# Design review: a minibinder for the double-stranded DNA deaminase immunity protein

Target, the immunity protein from Burkholderia cenocepacia: MYADDFDGEIEIDEVDSLVEFLSRRPAFDANNFVLTFEESGFPQLNIFAKNDIAVVYYMDIGENFVSKGNSASGGTEKFYENKLGGEVDLSKDCVVSKEQMIEAAKQFFATKQRPEQLTWSEL

Starting design, a 70-residue minibinder: GASSEKQLPVARRYRGVPEDATEEDLRALFAKAVAENLPGYEAEREESRSFSATRKGDVTIIRRILLRKQ

Backbone model:
């Protein structure tokens, strides 16, 4: 599986390597992960992570989803696209725990399909 | 609101992008991919700084946040 973060792409062939990779926070206590099996980059998980929270996107051609969290307080949480910044304000309604993000990524690694362990909002 | 914009963070994976490729060249590659694969979306405004690219070996990852067209 191709896996990209703030420091560039690696290839991941084992789940333990995936979990270790998803723990990386190179800058701002944050990372942005892109996981895909395909040269086209679709389907992909695109994951914003900061500290113990994340927002997870699943994207395929014509089918785009974002994680749905438990909070309905409104407002935004700040995430980062790269280690130089690239600030992104994402809805708090989309925020899930780091643990939920890791389990979703493990299911994508195993199935190549949209993880069922998250609740999703269709885009 | 009745028509709120949805953000879609897109990453595109490319091999063999020339080492002398400019930011303009990378934006053109990404714009082509959006037109082909994501016709309901357009790039966020330039002042938002939503564009980035990372390179490792012959692989380039281009990231940009798209907004759903209204």
């Amino acid at each position: 599986m191709y896996a990209d973060d703030f420091d560039g792409e690696i290839e991941i062939d084992e789940v333990d390597s995936l979990v270790e990779f998803l723990s990386r926070r190179p800058a701002f206590d944050a990372n942005n992960f892109v996981l895909t099996f395909e040269e086209s980059g679709f389907p992909q998980l695109n994951i914003f992570a900061k500290n113990d929270i994340a927002v997870v996107y699943y994207m395929d051609i014509g089918e785009n989803f974002v994680s749905k969290g438990n909070s309905a307080s409104g407002g935004t949480e700040k995430f980062y696209e790269n280690k130089l910044g690239g600030e992104v304000d994402l809805s708090k309604d989309c925020v899930v725990s780091k643990e939920q993000m890791i389990e979703a990524a493990k299911q994508f690694f195993a199935t190549k399909q949209r993880p069922e362990q998250l609740t999703w909002s269709e885009l | 609101g009745a028509s709120s914009e949805k953000q879609l963070p897109v990453a595109r994976r490319y091999r063999g992008v020339p080492e002398d490729a400019t930011e303009e060249d990378l934006r053109a590659l990404f714009a082509k991919a959006v037109a082909e694969n994501l016709p309901g979306y357009e790039a966020e405004r330039e002042e938002s700084r939503s564009f980035s690219a990372t390179r490792k070996g012959d692989v380039t990852i281009i990231r940009r946040i798209l907004l759903r067209k209204q």

The site lies mostly on the target's strands and the loops between them. It offers aromatic side chains, including the target's Phe42, Phe48 and Tyr57, and acidic ones, including its Asp4, Glu9 and Glu81. All structures and changes in binding here are computed, not measured.

Each step makes one or two swaps in the current lead, the best design up to that point. Residues belong to the binder unless identified as the target's.

## The helix, the first strand and position 49

Step 1 puts tyrosine in place of Ala33, and this binder is predicted to outbind the starting design. The start has no reliable placement on the target, whereas the new design docks with Tyr33, in the helix, against the target's Phe42. A methyl group has little reach, and the larger ring plausibly gives that loop phenylalanine a surface to rest on. The Tyr33 design becomes the current lead.

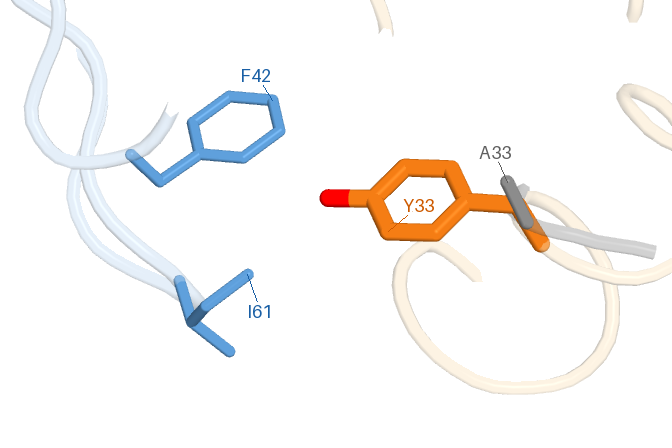
Tyrosine (orange) in place of Ala33 (gray), with the target's Phe42 and Ile61 in blue. These views use one predicted model apiece and draw its polar contacts as dashes; a bond that most other predictions lack is treated as absent in the text.

In step 2 the binder takes on glutamate in place of Ser3 and tryptophan in place of Arg12, and its predicted engagement with the target is preserved. Ser3, in a loop, only grazes the target's Asp89, and glutamate finds no lasting partner. On the first strand, Trp12 turns a marginal contact with the target's Ser40 into a hydrogen bond to its backbone. Elsewhere Gln7 changes partners, while Pro9 and Arg63 give up hydrogen bonds, so gains and losses may cancel. Neither swap is kept.

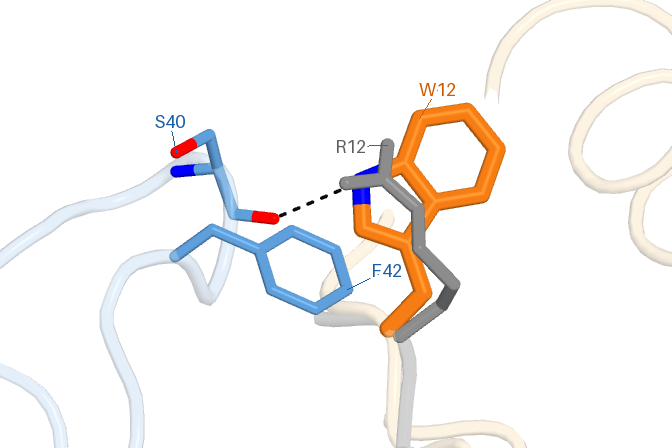
Tryptophan in place of Arg12, with the target's Ser40 and Phe42.

Step 3 puts phenylalanine in place of Arg49, and the modelled hold is neither tighter nor looser. This loop arginine hydrogen-bonds to the backbone of the target's Glu87, while the ring lies against the target's Gly86 instead. Trading the polar contact for a nonpolar one, with small adjustments elsewhere, appears to be an even exchange. The current lead stays.

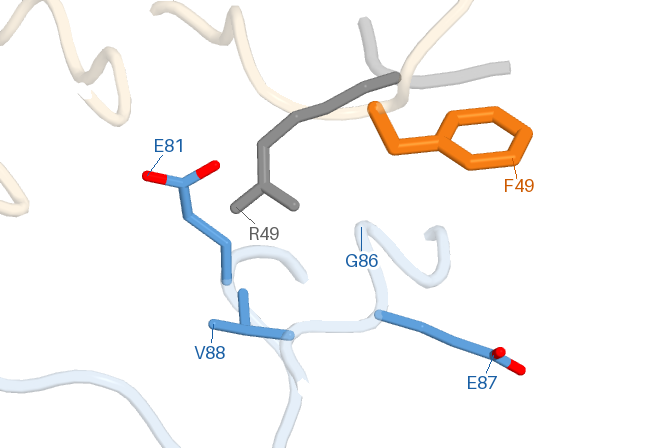
Phenylalanine in place of Arg49, with the target's Glu81, Gly86, Glu87 and Val88.

After step 4, valine in place of Pro9, the binder is predicted to hold on more loosely than the current lead does. Pro9, on the first strand, nestles against the target's Asn46, Phe48 and Tyr57, and its backbone hydrogen-bonds to that asparagine. With valine the binder has no dependable docking. Valine is also small and nonpolar, so the likely issue is shape: proline's ring fixes the backbone and fits well against aromatic faces. Pro9 stays.

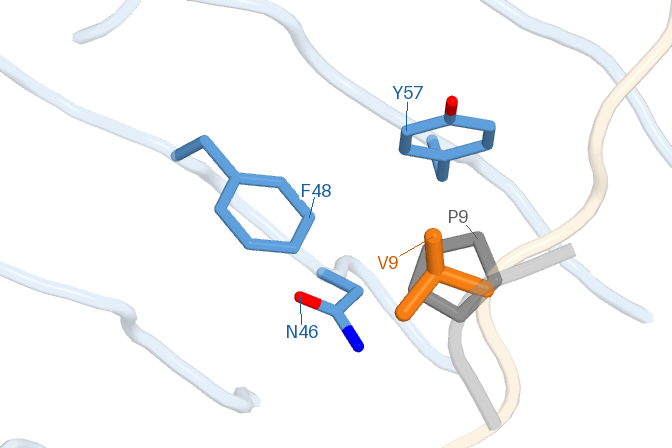
Valine in place of Pro9, with the target's Asn46, Phe48 and Tyr57.

Step 5 pairs tyrosine in place of Gln7 with threonine in place of Arg13, and the computed effect on binding is unfavorable. Both sit on the first strand. Gln7 hydrogen-bonds to the backbone of the target's Asp89, and Arg13 lies against the target's Tyr2 and Glu9, forming salt bridges with its Glu9 and Glu39. The variant cannot be placed with confidence. Threonine lacks the charge and length for those bridges, though the swap at position 7 may share the blame. Both are dropped.

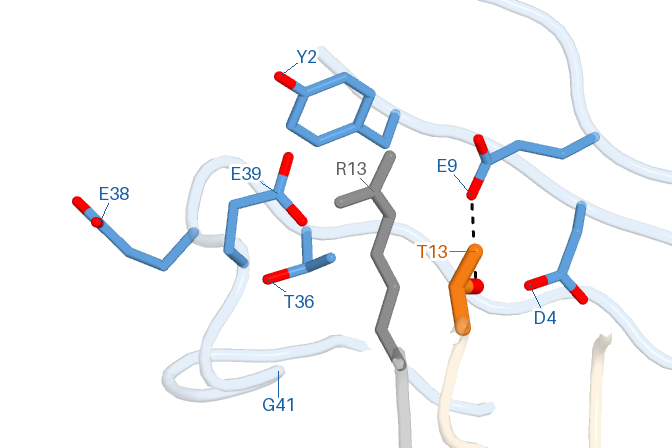
Threonine in place of Arg13, with target residues including Tyr2, Glu9 and Glu39.

## The binder's loops and the target's Glu81

With phenylalanine in place of Glu5 and lysine in place of Arg64, step 6 gives an interface predicted to be less stable. Glu5, in a loop, only brushes the target's Leu123, while Phe5 settles against the target's Val66, Cys94, Ser121 and Leu123. On the third strand, Arg64 skims the target's Glu81, and Lys64 hydrogen-bonds to that residue's backbone and to the target's Asn32. However, the binder shifts, and Ser4, Gln7 and Pro9 lose hydrogen bonds even as Arg13 and Arg15 gain contacts. The richer local contacts seem to cost a better overall fit, and neither swap is kept.

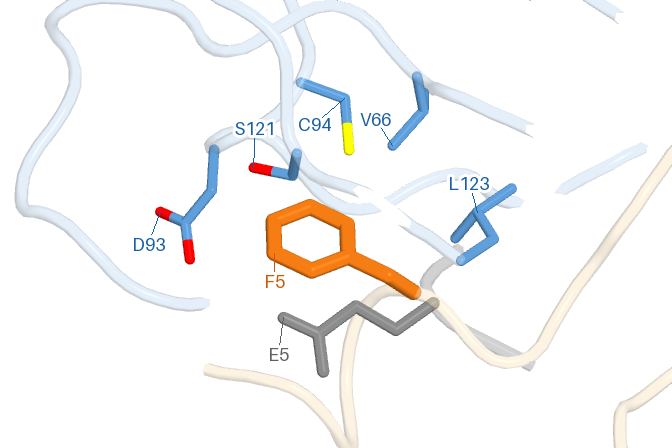
Phenylalanine in place of Glu5, with the target's Val66, Asp93, Cys94, Ser121 and Leu123.

The step 7 binder, with aspartate in place of Gly16 and lysine in place of Arg49, is predicted to outbind the current lead by a wide margin. Loop position 16 has no steady contact before or after. Lys49 keeps the positive charge but loses arginine's hydrogen bond to the backbone of the target's Glu87, and only just reaches the target's Glu81. Glu5 now rests on the target's Leu123. These contacts do not explain so large a gain, and neither swap can be credited alone. Both go forward.

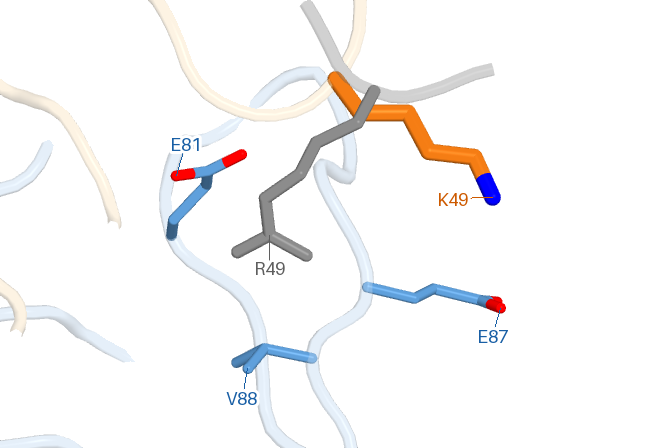
Lysine in place of Arg49, with the target's Glu81, Glu87 and Val88.

## The strands and helix against aromatic and acidic surfaces

In step 8 the binder takes on isoleucine in place of Pro9 and glutamine in place of Arg13, and its predicted engagement is severely impaired. No trustworthy arrangement of the complex remains. Isoleucine, branched like valine, may fit poorly where proline meets the target's Phe48 and Tyr57, and neutral glutamine cannot reproduce the salt bridge to the target's Glu9. Either could account for the loss, and both are discarded.

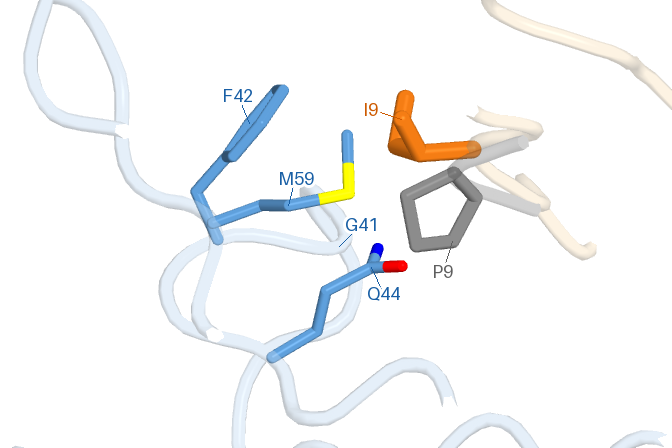
Isoleucine in place of Pro9, with the old binder laid onto the new pose and the target's Gly41, Phe42, Gln44 and Met59 drawn.

Step 9 puts phenylalanine in place of Tyr33, and the modelled hold is about the same. In the current lead, Tyr33 touches the target's Ser40 and Phe42 and hydrogen-bonds to that serine's backbone. Phenylalanine keeps only the contact with the target's Phe42, with minor rearrangements elsewhere. Removing just the hydroxyl costs little, which suggests that the ring does most of the work. Tyr33 is retained.

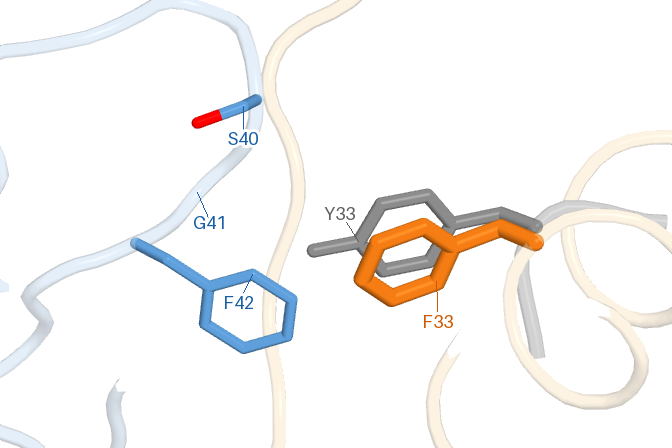
Phenylalanine in place of Tyr33, with the target's Ser40, Gly41 and Phe42.

After step 10, arginine in place of Ile61 and histidine in place of Arg63, the binder is expected to hold on far more loosely. On the third strand, Ile61 lies against the target's Asp4 and Glu9. Arg63 forms a salt bridge with the target's Asp4 and hydrogen-bonds to the side chain and backbone of its Asn32. The variant has no clear docking. Histidine is shorter and mostly neutral, so it probably cannot sustain that network, and a new arginine nearby does not rescue the design. Neither swap is kept.

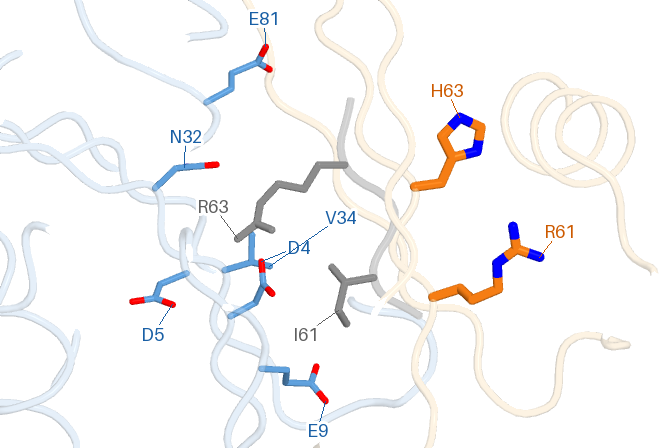
Histidine in place of Arg63 and arginine in place of Ile61, with target residues including Asp4, Glu9 and Asn32.

Step 11 puts glutamine in place of both Val10 and Arg63, and the computed effect on binding is strongly unfavorable. Val10, on the first strand, makes only glancing contact with the target's Gln44, Asn46 and Met59, and the new binder cannot be reliably positioned. Glutamine can donate hydrogen bonds but offers no charge to the target's Asp4. Position 63 is therefore the likelier cause, though it is not isolated. The current lead stands.

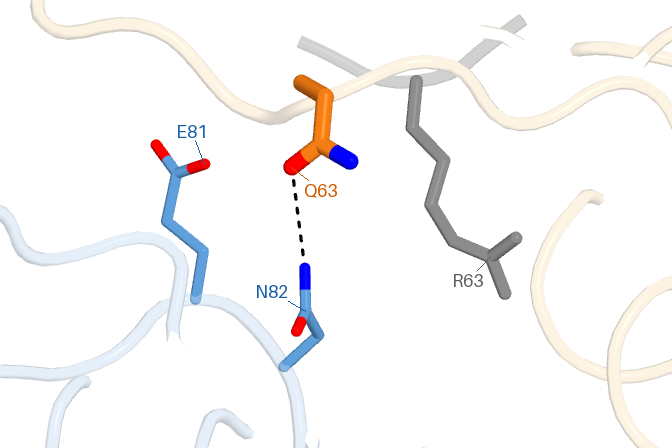
Glutamine in place of Arg63, with the old binder laid onto the new pose and the target's Glu81 and Asn82 drawn.

With threonine in place of Tyr33 and leucine in place of Ser50, step 12 gives an interface predicted to be far less stable. Ser50, in a loop, hardly reaches the target's Glu81, whereas Tyr33 connects the helix to the target's Ser40 and Phe42. The docking becomes uncertain, as it is with alanine at position 33. That fits a need for a large ring, although Leu50 may contribute. Both swaps are dropped.

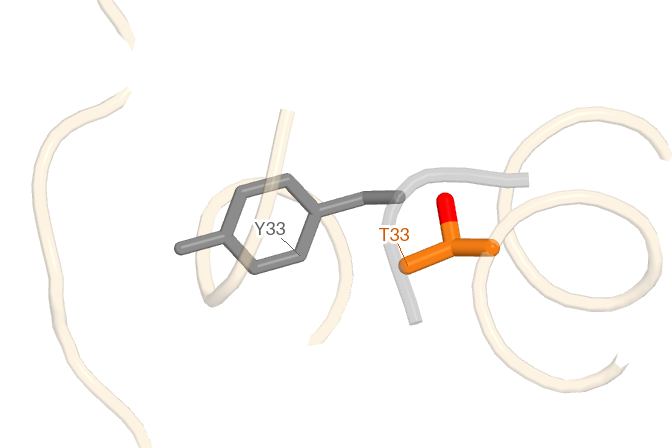
Threonine in place of Tyr33, with the old binder laid onto the new pose and no target residue close enough to draw.

## Around the target's Asp4, Glu9, Phe42 and Asn46

The step 13 binder, with glycine in place of Asp16 and valine in place of Ile61, is predicted to outbind the current lead. Position 16 still has no steady partner. Val61 keeps contact with the target's Asp4 but leaves its Glu9. On the second strand, Thr54 gains a hydrogen bond to the target's Asp4, and Ser52 and Lys56 meet the target's Glu81 and Gly8 respectively, while Glu5 leaves the target's Leu123. The smaller valine may let the sheet sit closer, but the restored glycine could also matter. Both go forward, so Asp16 is evidently dispensable in this design.

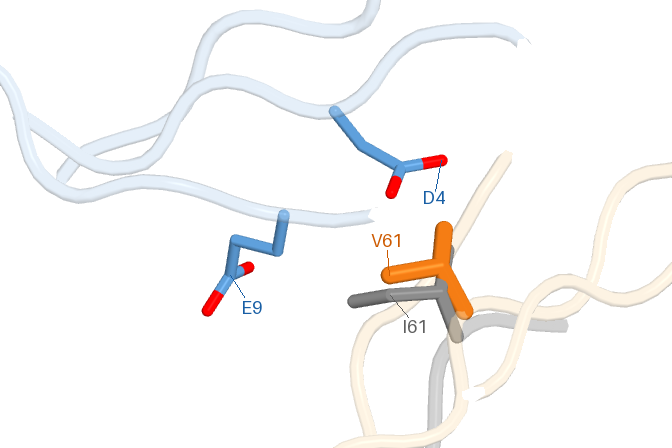
Valine in place of Ile61, with the target's Asp4 and Glu9.

In step 14 the binder takes on aspartate in place of Glu23 and proline in place of Arg63, and its predicted engagement is greatly impaired. Glu23, in the helix, has no lasting target contact, while Arg63 engages the target's Asp4, Asn32 and Glu81. No convincing complex emerges. Proline removes those side-chain interactions and tends to disrupt strand pairing, though aspartate could also weaken the helix. Neither is kept.

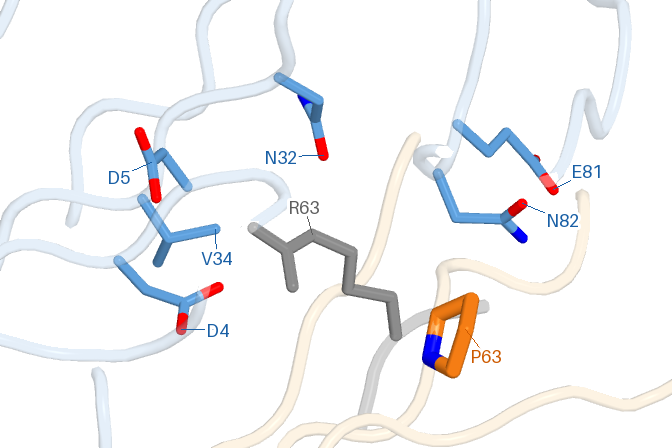
Proline in place of Arg63, with target residues including Asp4, Asn32 and Glu81.

Step 15 puts leucine in place of Tyr33 and lysine in place of Ser50, and the modelled hold is much looser. Leu33 still meets the target's Phe42 but loses the packing and hydrogen bond at its Ser40. Asn37 also leaves the target's Phe42, and Ser4 loses its hydrogen bond to the target's Tyr57, despite new contacts from Val10 and Arg12. Lys50 merely skirts the target's Glu81 and Glu87. Since phenylalanine is tolerated at position 33, a flat ring may matter more than nonpolar bulk, but Lys50 cannot be ruled out. The current lead stays.

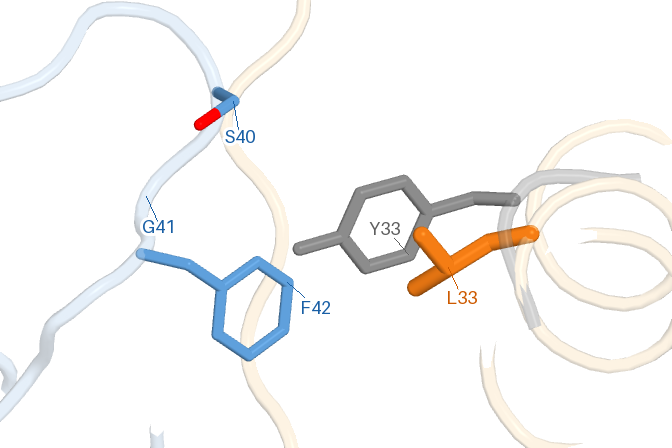
Leucine in place of Tyr33, with the target's Ser40, Gly41 and Phe42.

After step 16, serine in place of Pro9 and histidine in place of Val59, the binder is predicted to hold on more loosely. Ser9 keeps the backbone hydrogen bond to the target's Asn46, bonds to it through its side chain too, and still touches the target's Phe48 and Tyr57. On the third strand, His59 loses valine's contact with the target's Glu9. The binder shifts, and Leu38 and Ser52 lose their packing. Lost proline rigidity, the change at position 59, or both may outweigh the added hydrogen bond. Both swaps are discarded.

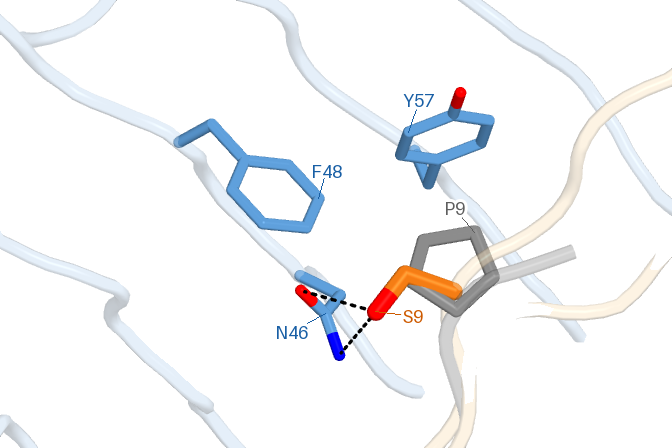
Serine in place of Pro9, with the target's Asn46, Phe48 and Tyr57.

Step 17 pairs isoleucine in place of Arg13 with histidine in place of Lys56, and the computed effect on binding is strongly unfavorable. Arg13 lies on the target's Tyr2 and bridges to its Glu9, and Lys56, on the second strand, touches the target's Gly8. The variant has no assured placement. Both swaps remove positive charge beside an acidic surface, a plausible cause, and neither is kept.

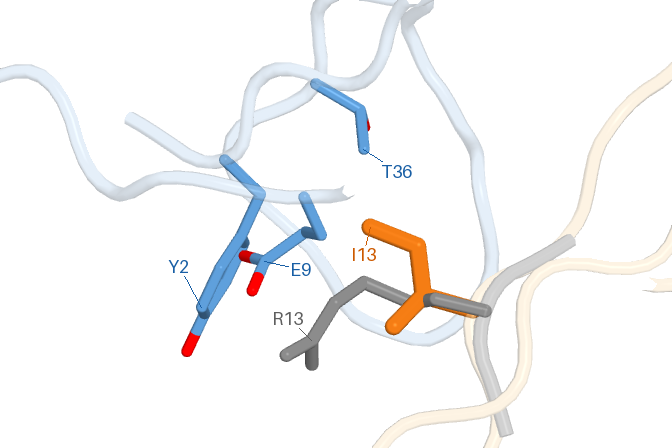
Isoleucine in place of Arg13, with the target's Tyr2, Glu9 and Thr36.

## The whole interface

The best design overall comes from step 13: GASSEKQLPVARRYRGVPEDATEEDLRALFAKYVAENLPGYEAEREESKSFSATRKGDVTVIRRILLRKQ

It differs from the start by Tyr33, Lys49 and Val61, is predicted to bind far better, and has a confidently modelled interface.

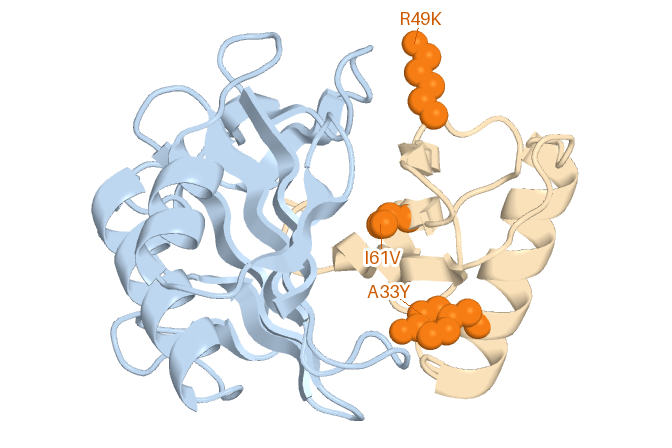
The final complex, with the target in pale blue, the binder in pale orange and the side chains that differ from the start as orange spheres.

The predictions favor an aromatic ring at position 33, either tyrosine or phenylalanine, against the target's Phe42, with Asn37 and Leu38 alongside. They favor proline at position 9 against the target's Asn46, Phe48 and Tyr57, in a segment also held by hydrogen bonds from Ser4, Gln7, Ala11 and Arg12. Single swaps support the preferences at both 33 and 9.

At the acidic surface, they favor long, positive side chains: Arg13 for the target's Glu9, and Arg63 for its Asp4 and Asn32. Compact valine at 61 and lysine at 49 accompany predicted gains. All of these preferences rest on paired swaps and are less certain.

The predictions argue against small or aliphatic residues at 33, replacing Pro9, and removing either of those arginines. They also give no reward for extra local contacts that come with a shift of the binder and the loss of its existing hydrogen bonds.